# Editing an antibody Fv against ClpS

The target is the ATP-dependent Clp protease adapter protein ClpS from Alphaproteobacteria.

Target sequence: MTKKTKKNPSCYHVILLGDDRTPTDFIAEILVTLFRKKEKEVLRIIADAHTKGEAICGTYSLEIAETKSAEAVEWARRQEFPLQCRMEKA

Starting Fv, numbered sequentially along each chain: VH: EVQLVESGGGLVKPGGSLRLSCAASGFTLSKNFMNWVRQAPGKGLEWVGRISSGPKSPPTDYAAPVKGRFTISRDDSKNTLYLQMNSLKSEDTAVYYCTTYSYEPEPPSVTQYWGQGTLVTVSS VL: QSVLTQPPSVSGAPGQRVTISCTGSSSDISDESFLYWYQQLPGTAPKLIIYGDDERPSGVPDRFSASKSGPSASLAITGLQAEDEADYYCQSLNLRLGGRRVFGTGTKVTVL

Predicted complex (target, then binder):
């Protein structure tokens, strides 16, 4: 009767906000390093951030989503880029 | 149309110096990291180094054989990439290319750009 | 300095399939690196034919395909044509190591 269906604890989307100053190769570096994306996924995320203003980078538990969001923004600031992330309950 | 045009190659004696230029049109150099790649005559491709995107003093990195002798820089007002080559050796003889690739959002694609190359010959 | 190993040459008759191997260390070819393939015709700059391990840029025929498994990658050319005679290079990119790029030794494809 029961299929093993996940009712996960609250998960959060980490969402990359588009901007016109952060270089796409830096965004790619973030997506691979922190979010473990393949290059096809990187391309789609960059395109969505550009055309839709934002894109989901991944879905994690609250603590992991907070950590990855903070790390991405901190890395961007060290390079003087305005990249922003937000979180949204899934 | 994106173009990359290298210049500044030539004949130089061992121990000498040259500065190569890579003039870009159709895109902004500072928004991509840029690479230098070389190819000795009849040999394969070898990565030389890169300069990261971003404002002044962006990070650079170099292949071991050229570290300490070569310096990559960028003049954003001229949209031009440079390779300063000092203490040149015969093994530095090669065609030098500037190259990058771009993540294009509409439509989503990866494109890569290469210049035509400029020949550096280091010979007595 | 590391380098990816490729066979020096491969050959095939028109219409046949050829494959080109590319092997490296686990630090050069891994799940955290991207593999690229380039075609270089005589006297020209290299042209990208595969990115992201197995993706073709627009305009590259689907008879070119590639794969990556462990420390190894492979390019396949099916339906071999005279214009495919060129030098082919693999290249790894590891974005977690600051965008380090490593080229293969190159393979000459000869069409018989």

All structures and binding changes here come from computation, and none has been measured experimentally.

## 1. VH Pro105 and VL Arg96

The first variant has methionine in place of VH Pro105, which rests on target Ala47 and His50, and leucine in place of VL Arg96, which touches target Thr33 near the like-charged Arg36. The result is a predicted loss. Methionine adds target Ile46 and leucine keeps Thr33, but VH Pro108 leaves target Leu43. Proline's rigidity may matter more to CDR-H3 than extra reach.

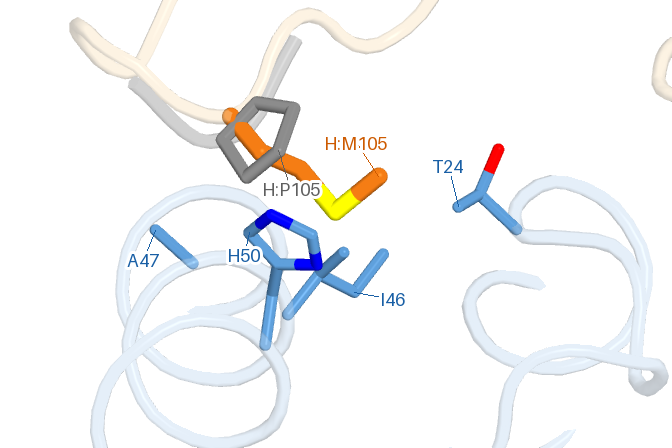
Methionine in place of VH Pro105 near target Ile46, Ala47 and His50, with the old side chain gray, the new orange and the target blue. Here and below, any dashes link polar atoms that lie close in one sampled model; the text follows the consensus of the predictions, so the two can differ.

## 2. VH Lys31 and Glu106

Methionine goes in place of VH Lys31, which grazes target Pro23 and Asp25, and asparagine in place of VH Glu106, which lies against target His50 and Thr51. Predicted binding holds level. Methionine settles on Pro23 while asparagine only brushes His50, so the effects may cancel or both be small.

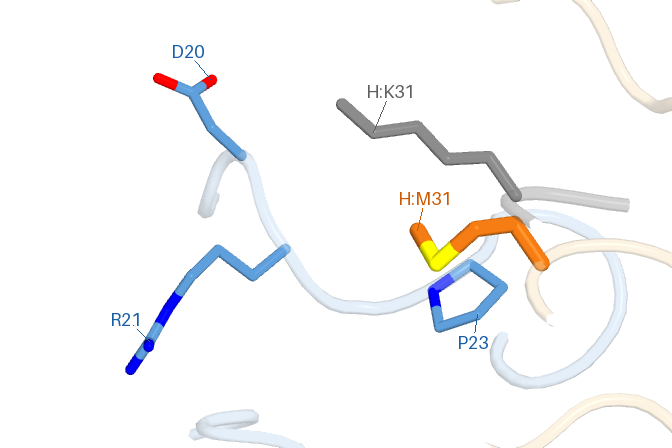
Methionine in place of VH Lys31, with target Asp20, Arg21 and Pro23.

## 3. VH Glu106 and VL Arg96

This variant tries leucine in place of VH Glu106, beside target His50 and Thr51, and asparagine in place of VL Arg96, beside target Thr33 and Arg36. The prediction is essentially unchanged. Leucine keeps both contacts, suggesting that the acid is dispensable. Asparagine trades Thr33 packing and a likely repulsion for a hydrogen bond to Arg36.

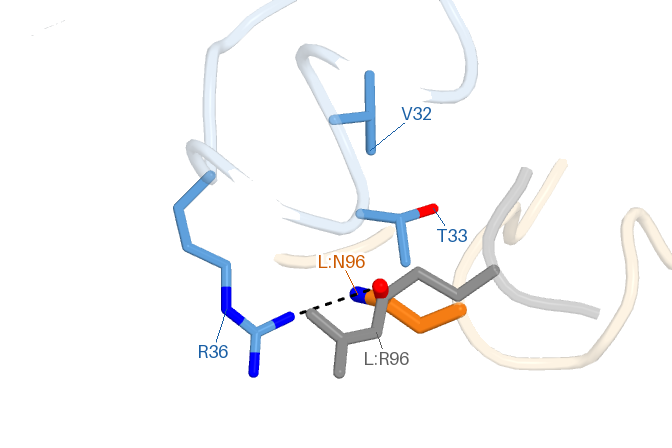
Asparagine in place of VL Arg96, with target Val32, Thr33 and Arg36.

## 4. VH Ser53 and Ser109

The edits are proline in place of VH Ser53, which touches target Pro23, and threonine in place of VH Ser109, which skims target Leu43. A predicted gain makes this the running best, and both edits carry forward. Proline meets target Phe81 as well as Pro23, while threonine still only skims Leu43. A nonpolar ring settling against two others is the likelier cause, though neither edit is tested alone.

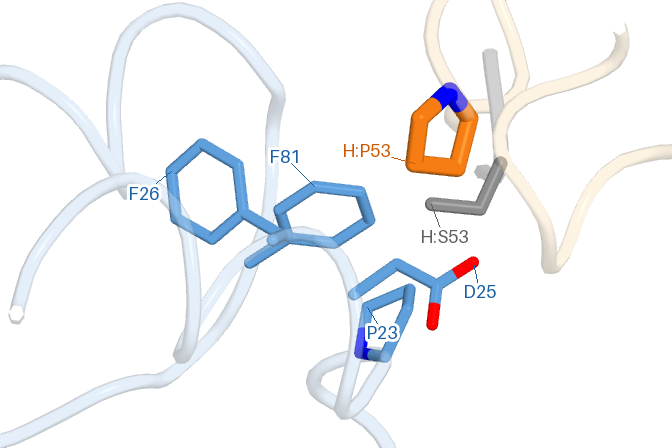
Proline in place of VH Ser53, with target Pro23, Asp25, Phe26 and Phe81.

## 5. VH Pro59 and VL Phe34

Next come leucine in place of VH Pro59, which contacts target Gln79, and arginine in place of VL Phe34, which covers target Val32, Lys38 and Glu39. The predicted loss is large. The modelled pose is too uncertain to assign new contacts. Arginine may be a poor substitute for an aromatic face beside a valine and a lysine, but the proline's removal could also contribute.

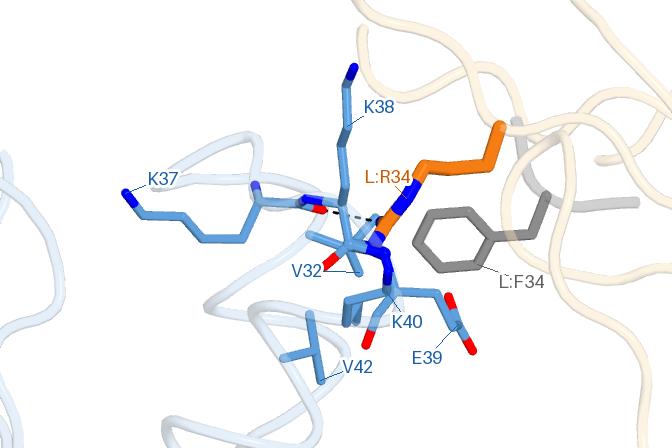
Arginine in place of VL Phe34, with target Val32, Lys38 and Glu39.

## 6. VH Ser102 and VL Phe34

Proline stands in place of VH Ser102, which grazes target Thr24 and Asp25, and leucine in place of VL Phe34, the ring over target Val32, Lys38 and Glu39. The pair brings a large predicted loss. Leucine misses Lys38, proline only brushes Asp25, and VL Arg96 lets go of target Thr33. Both Phe34 variants fit a need for the broad ring, although proline may also distort CDR-H3.

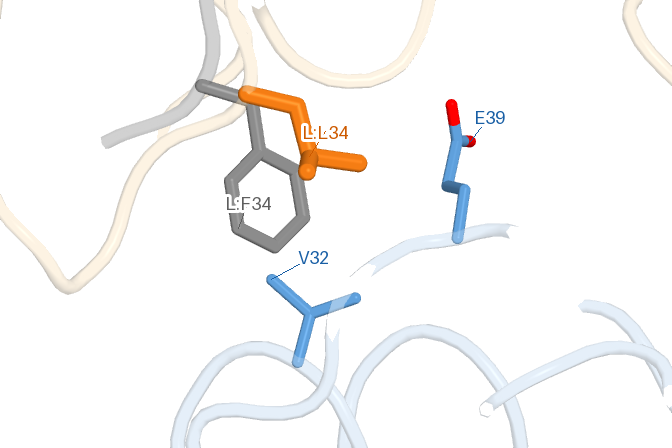
Leucine in place of VL Phe34, with target Val32 and Glu39 and the old binder laid onto the new pose.

## 7. VH Tyr103 and Glu106

Here threonine is in place of VH Tyr103, and methionine in place of VH Glu106, the neighbor of target His50 and Thr51. The tyrosine hydrogen-bonds to target Thr24 and Glu39 and nestles among Ala28, Val42, Leu43 and Ile46. A large predicted loss follows. Threonine scarcely reaches Thr24, methionine keeps only Thr51, and hydrogen bonds to target Asp25 and Thr33 disappear elsewhere. Since VH position 106 tolerates other edits, the vacated hydrophobic site is the probable cause.

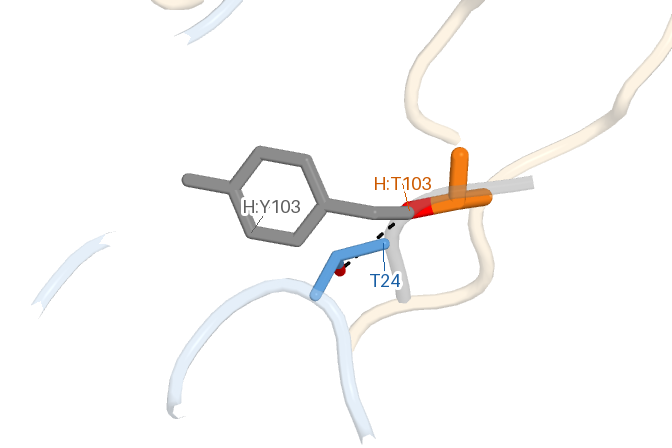
Threonine in place of VH Tyr103, with target Thr24 and the old binder laid onto the new pose.

## 8. VH Phe33 and VL Leu95

This variant puts glycine in place of VH Phe33, which lies on target Asp25 and Glu29, and phenylalanine in place of VL Leu95, which spans target Ala28, Glu29 and Val32. Predicted binding stays about the same. Glycine keeps a backbone hydrogen bond to Asp25, which needs no side chain, and VH Pro53 now meets that residue too. The new phenylalanine touches only Val32, and the VH Arg50 salt bridge to Glu29 goes. The contacts do not explain why this costs so little.

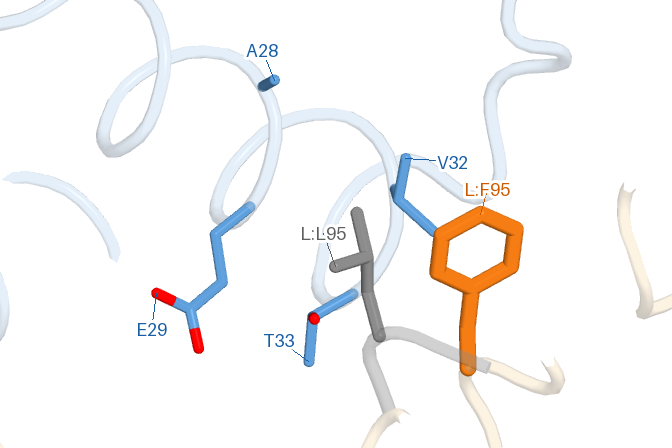
Phenylalanine in place of VL Leu95, with target Ala28, Glu29 and Val32.

## 9. VH Pro53 and Pro108

Serine returns in place of VH Pro53, which sits on target Pro23 and Phe81, alongside aspartate in place of VH Pro108, which sits on target Ala47. The outcome is a large predicted loss. The pose shifts: serine hydrogen-bonds to target Thr24, aspartate pairs with target Lys40 and Arg44, and VH Arg50 switches from target Glu29 to Asp25. The new salt bridges apparently cannot replace the prolines' packing and rigidity.

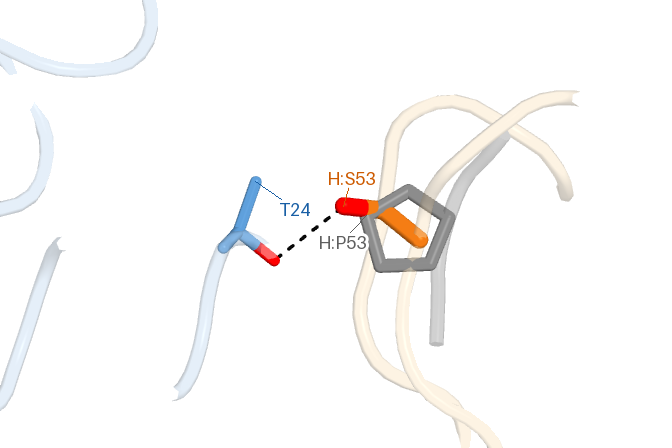
Serine in place of VH Pro53, with target Thr24 and the old binder laid onto the new pose.

## 10. VH Ser52 and Thr109

The edits are proline in place of VH Ser52 and tyrosine in place of VH Thr109, which lightly touch target Gln79 and Leu43, respectively. Together they give a predicted loss. Proline finds no lasting contact, and tyrosine merely grazes target Leu43 and Ala47. VH Tyr103 gains a hydrogen bond to target Asp25, but packing on target Val42, Thr51 and Gln79 lapses, suggesting that the loops are displaced.

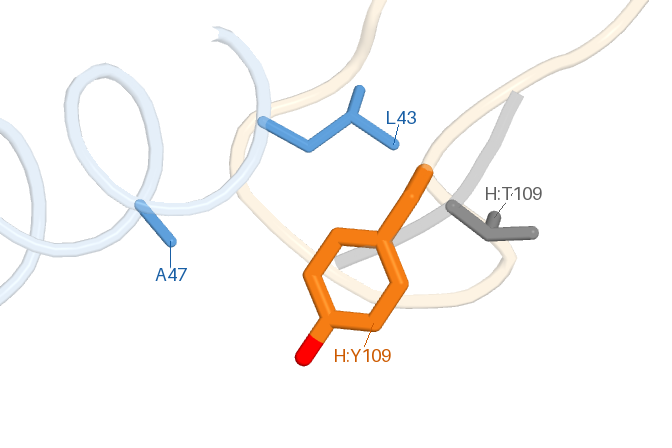
Tyrosine in place of VH Thr109, with target Leu43 and Ala47.

## 11. VH Pro108 and VL Arg96

Threonine goes in place of VH Pro108, next to target Ala47, and tyrosine in place of VL Arg96, which touches target Thr33 and hydrogen-bonds to its backbone. This yields a large predicted loss. Threonine moves to target Leu43, while tyrosine keeps Thr33 and bonds to the target Val32 backbone. These contacts look reasonable and explain little. Both variants lacking Pro108 fare badly, so its ring may shape CDR-H3.

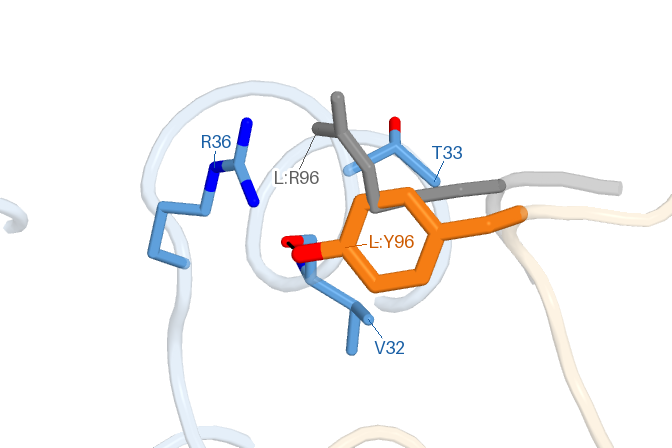
Tyrosine in place of VL Arg96, with target Val32, Thr33 and Arg36.

## 12. VH Lys56 and VL Leu95

This variant has glutamine in place of VH Lys56, just within reach of target Glu80, and valine in place of VL Leu95, which covers target Ala28, Glu29 and Val32. It comes out as a predicted loss. Glutamine makes no stable contact, valine keeps only Val32, and VL Arg96 leaves target Thr33. Phenylalanine at VL position 95 narrows the contact similarly without a net cost, so valine's smaller size or the missing charge near Glu80 may be responsible.

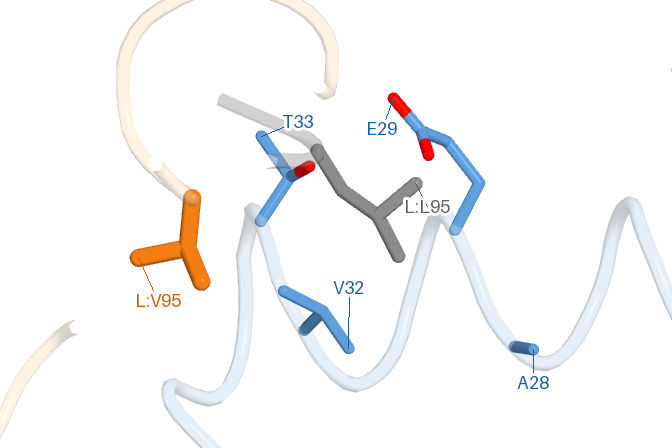
Valine in place of VL Leu95, with target Ala28, Glu29 and Val32.

## 13. VH Lys56 and VL Arg101

Now arginine is in place of VH Lys56, at the edge of target Glu80, and glutamine in place of VL Arg101, which has no regular target contact. The result is a predicted gain, and both edits enter the running best. The new arginine forms a salt bridge with Glu80 and the glutamine stays clear of the target, while VL Leu95 slips off target Glu29. Arginine's long reach and broad charged tip plausibly explain the gain, though the VL edit could act indirectly.

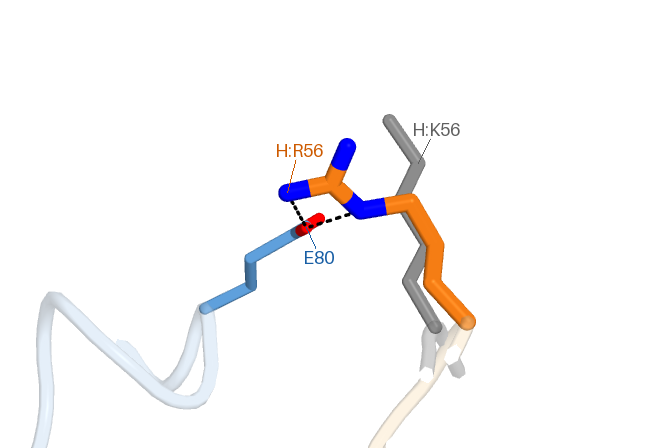
Arginine in place of VH Lys56, with target Glu80.

## 14. VH Lys31 and Val110

Aspartate comes in place of VH Lys31, which rests on target Pro23, and proline in place of VH Val110, which rests on target Leu43. A predicted loss results. Aspartate only brushes Pro23 and the like-charged target Asp25, and proline leaves Leu43. VH Tyr103 gains packing on target Thr24 but loses it on Glu39 and Val42. Either charge repulsion or a reshaped CDR-H3 could account for this.

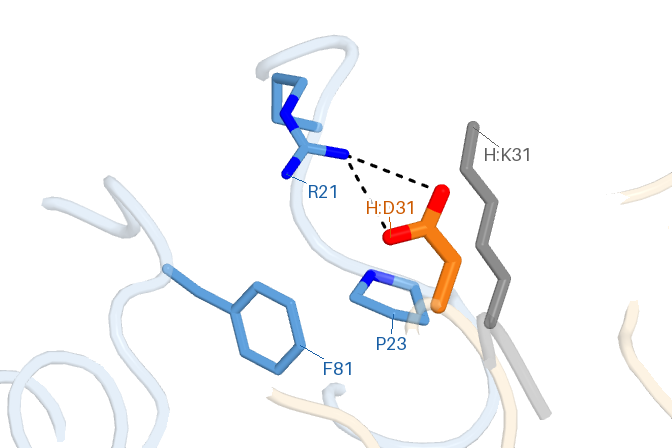
Aspartate in place of VH Lys31, with target Arg21, Pro23 and Phe81.

## 15. VH Thr100 and Pro105

The edits are glutamine in place of VH Thr100, which skims target Asp25, and aspartate in place of VH Pro105, which lies against target His50. They produce a predicted loss. Glutamine has no persistent contact, while aspartate touches target Ile46 and Ala47 and hydrogen-bonds to His50. As with methionine here, added contacts accompany a worse prediction, again hinting that proline holds the loop in shape.

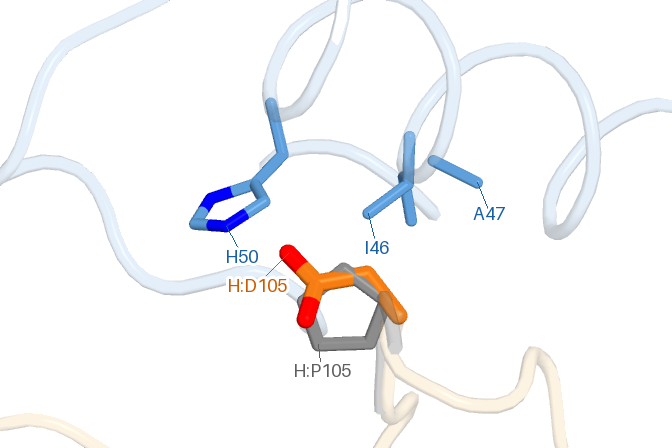
Aspartate in place of VH Pro105, with target Ile46, Ala47 and His50.

## What ClpS wants from a binder

The overall best is variant 13, which carries VH Pro53, Arg56 and Thr109 and VL Gln101. It shows a large predicted gain over the start, with a moderately confident modelled interface.

Final sequence: VH: EVQLVESGGGLVKPGGSLRLSCAASGFTLSKNFMNWVRQAPGKGLEWVGRISPGPRSPPTDYAAPVKGRFTISRDDSKNTLYLQMNSLKSEDTAVYYCTTYSYEPEPPTVTQYWGQGTLVTVSS VL: QSVLTQPPSVSGAPGQRVTISCTGSSSDISDESFLYWYQQLPGTAPKLIIYGDDERPSGVPDRFSASKSGPSASLAITGLQAEDEADYYCQSLNLRLGGRQVFGTGTKVTVL

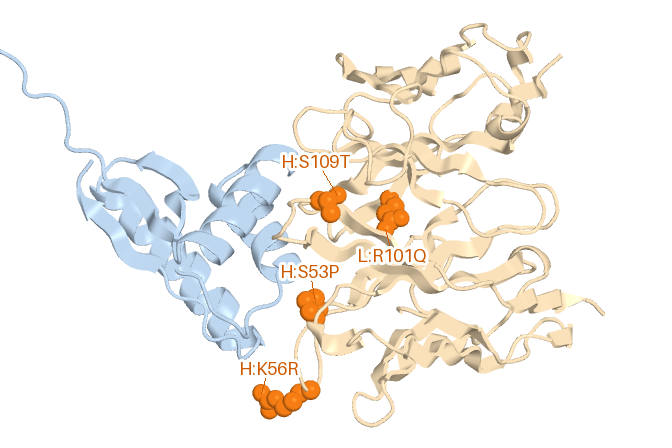
The final complex, with the target pale blue, the binder pale orange and side chains that differ from the start as orange spheres.

Because the edits come in pairs, each positional preference is an inference. The predictions favor two aromatic anchors on the target's helices. VH Tyr103 lies among target Ala28, Val42, Leu43 and Ile46, and VL Phe34 covers target Val32, Lys38 and Glu39. Glu39 also takes hydrogen bonds from VH Tyr103, VL Tyr36 and the VL Gly52 backbone.

Around this core, the predictions favor proline at VH position 53 against target Pro23 and Phe81, and arginine at VH position 56 facing target Glu80. They also favor keeping VH Pro105, Pro108 and Val110 along the target helix from Leu43 to His50. VH positions 33 and 106 look more forgiving.

The predictions argue against replacing either aromatic anchor, trading those CDR-H3 prolines for extra contacts, or putting an acid near target Asp25. New prolines at VH positions 52, 102 and 110 also accompany predicted losses, so rigidity seems to help only where it suits the loop.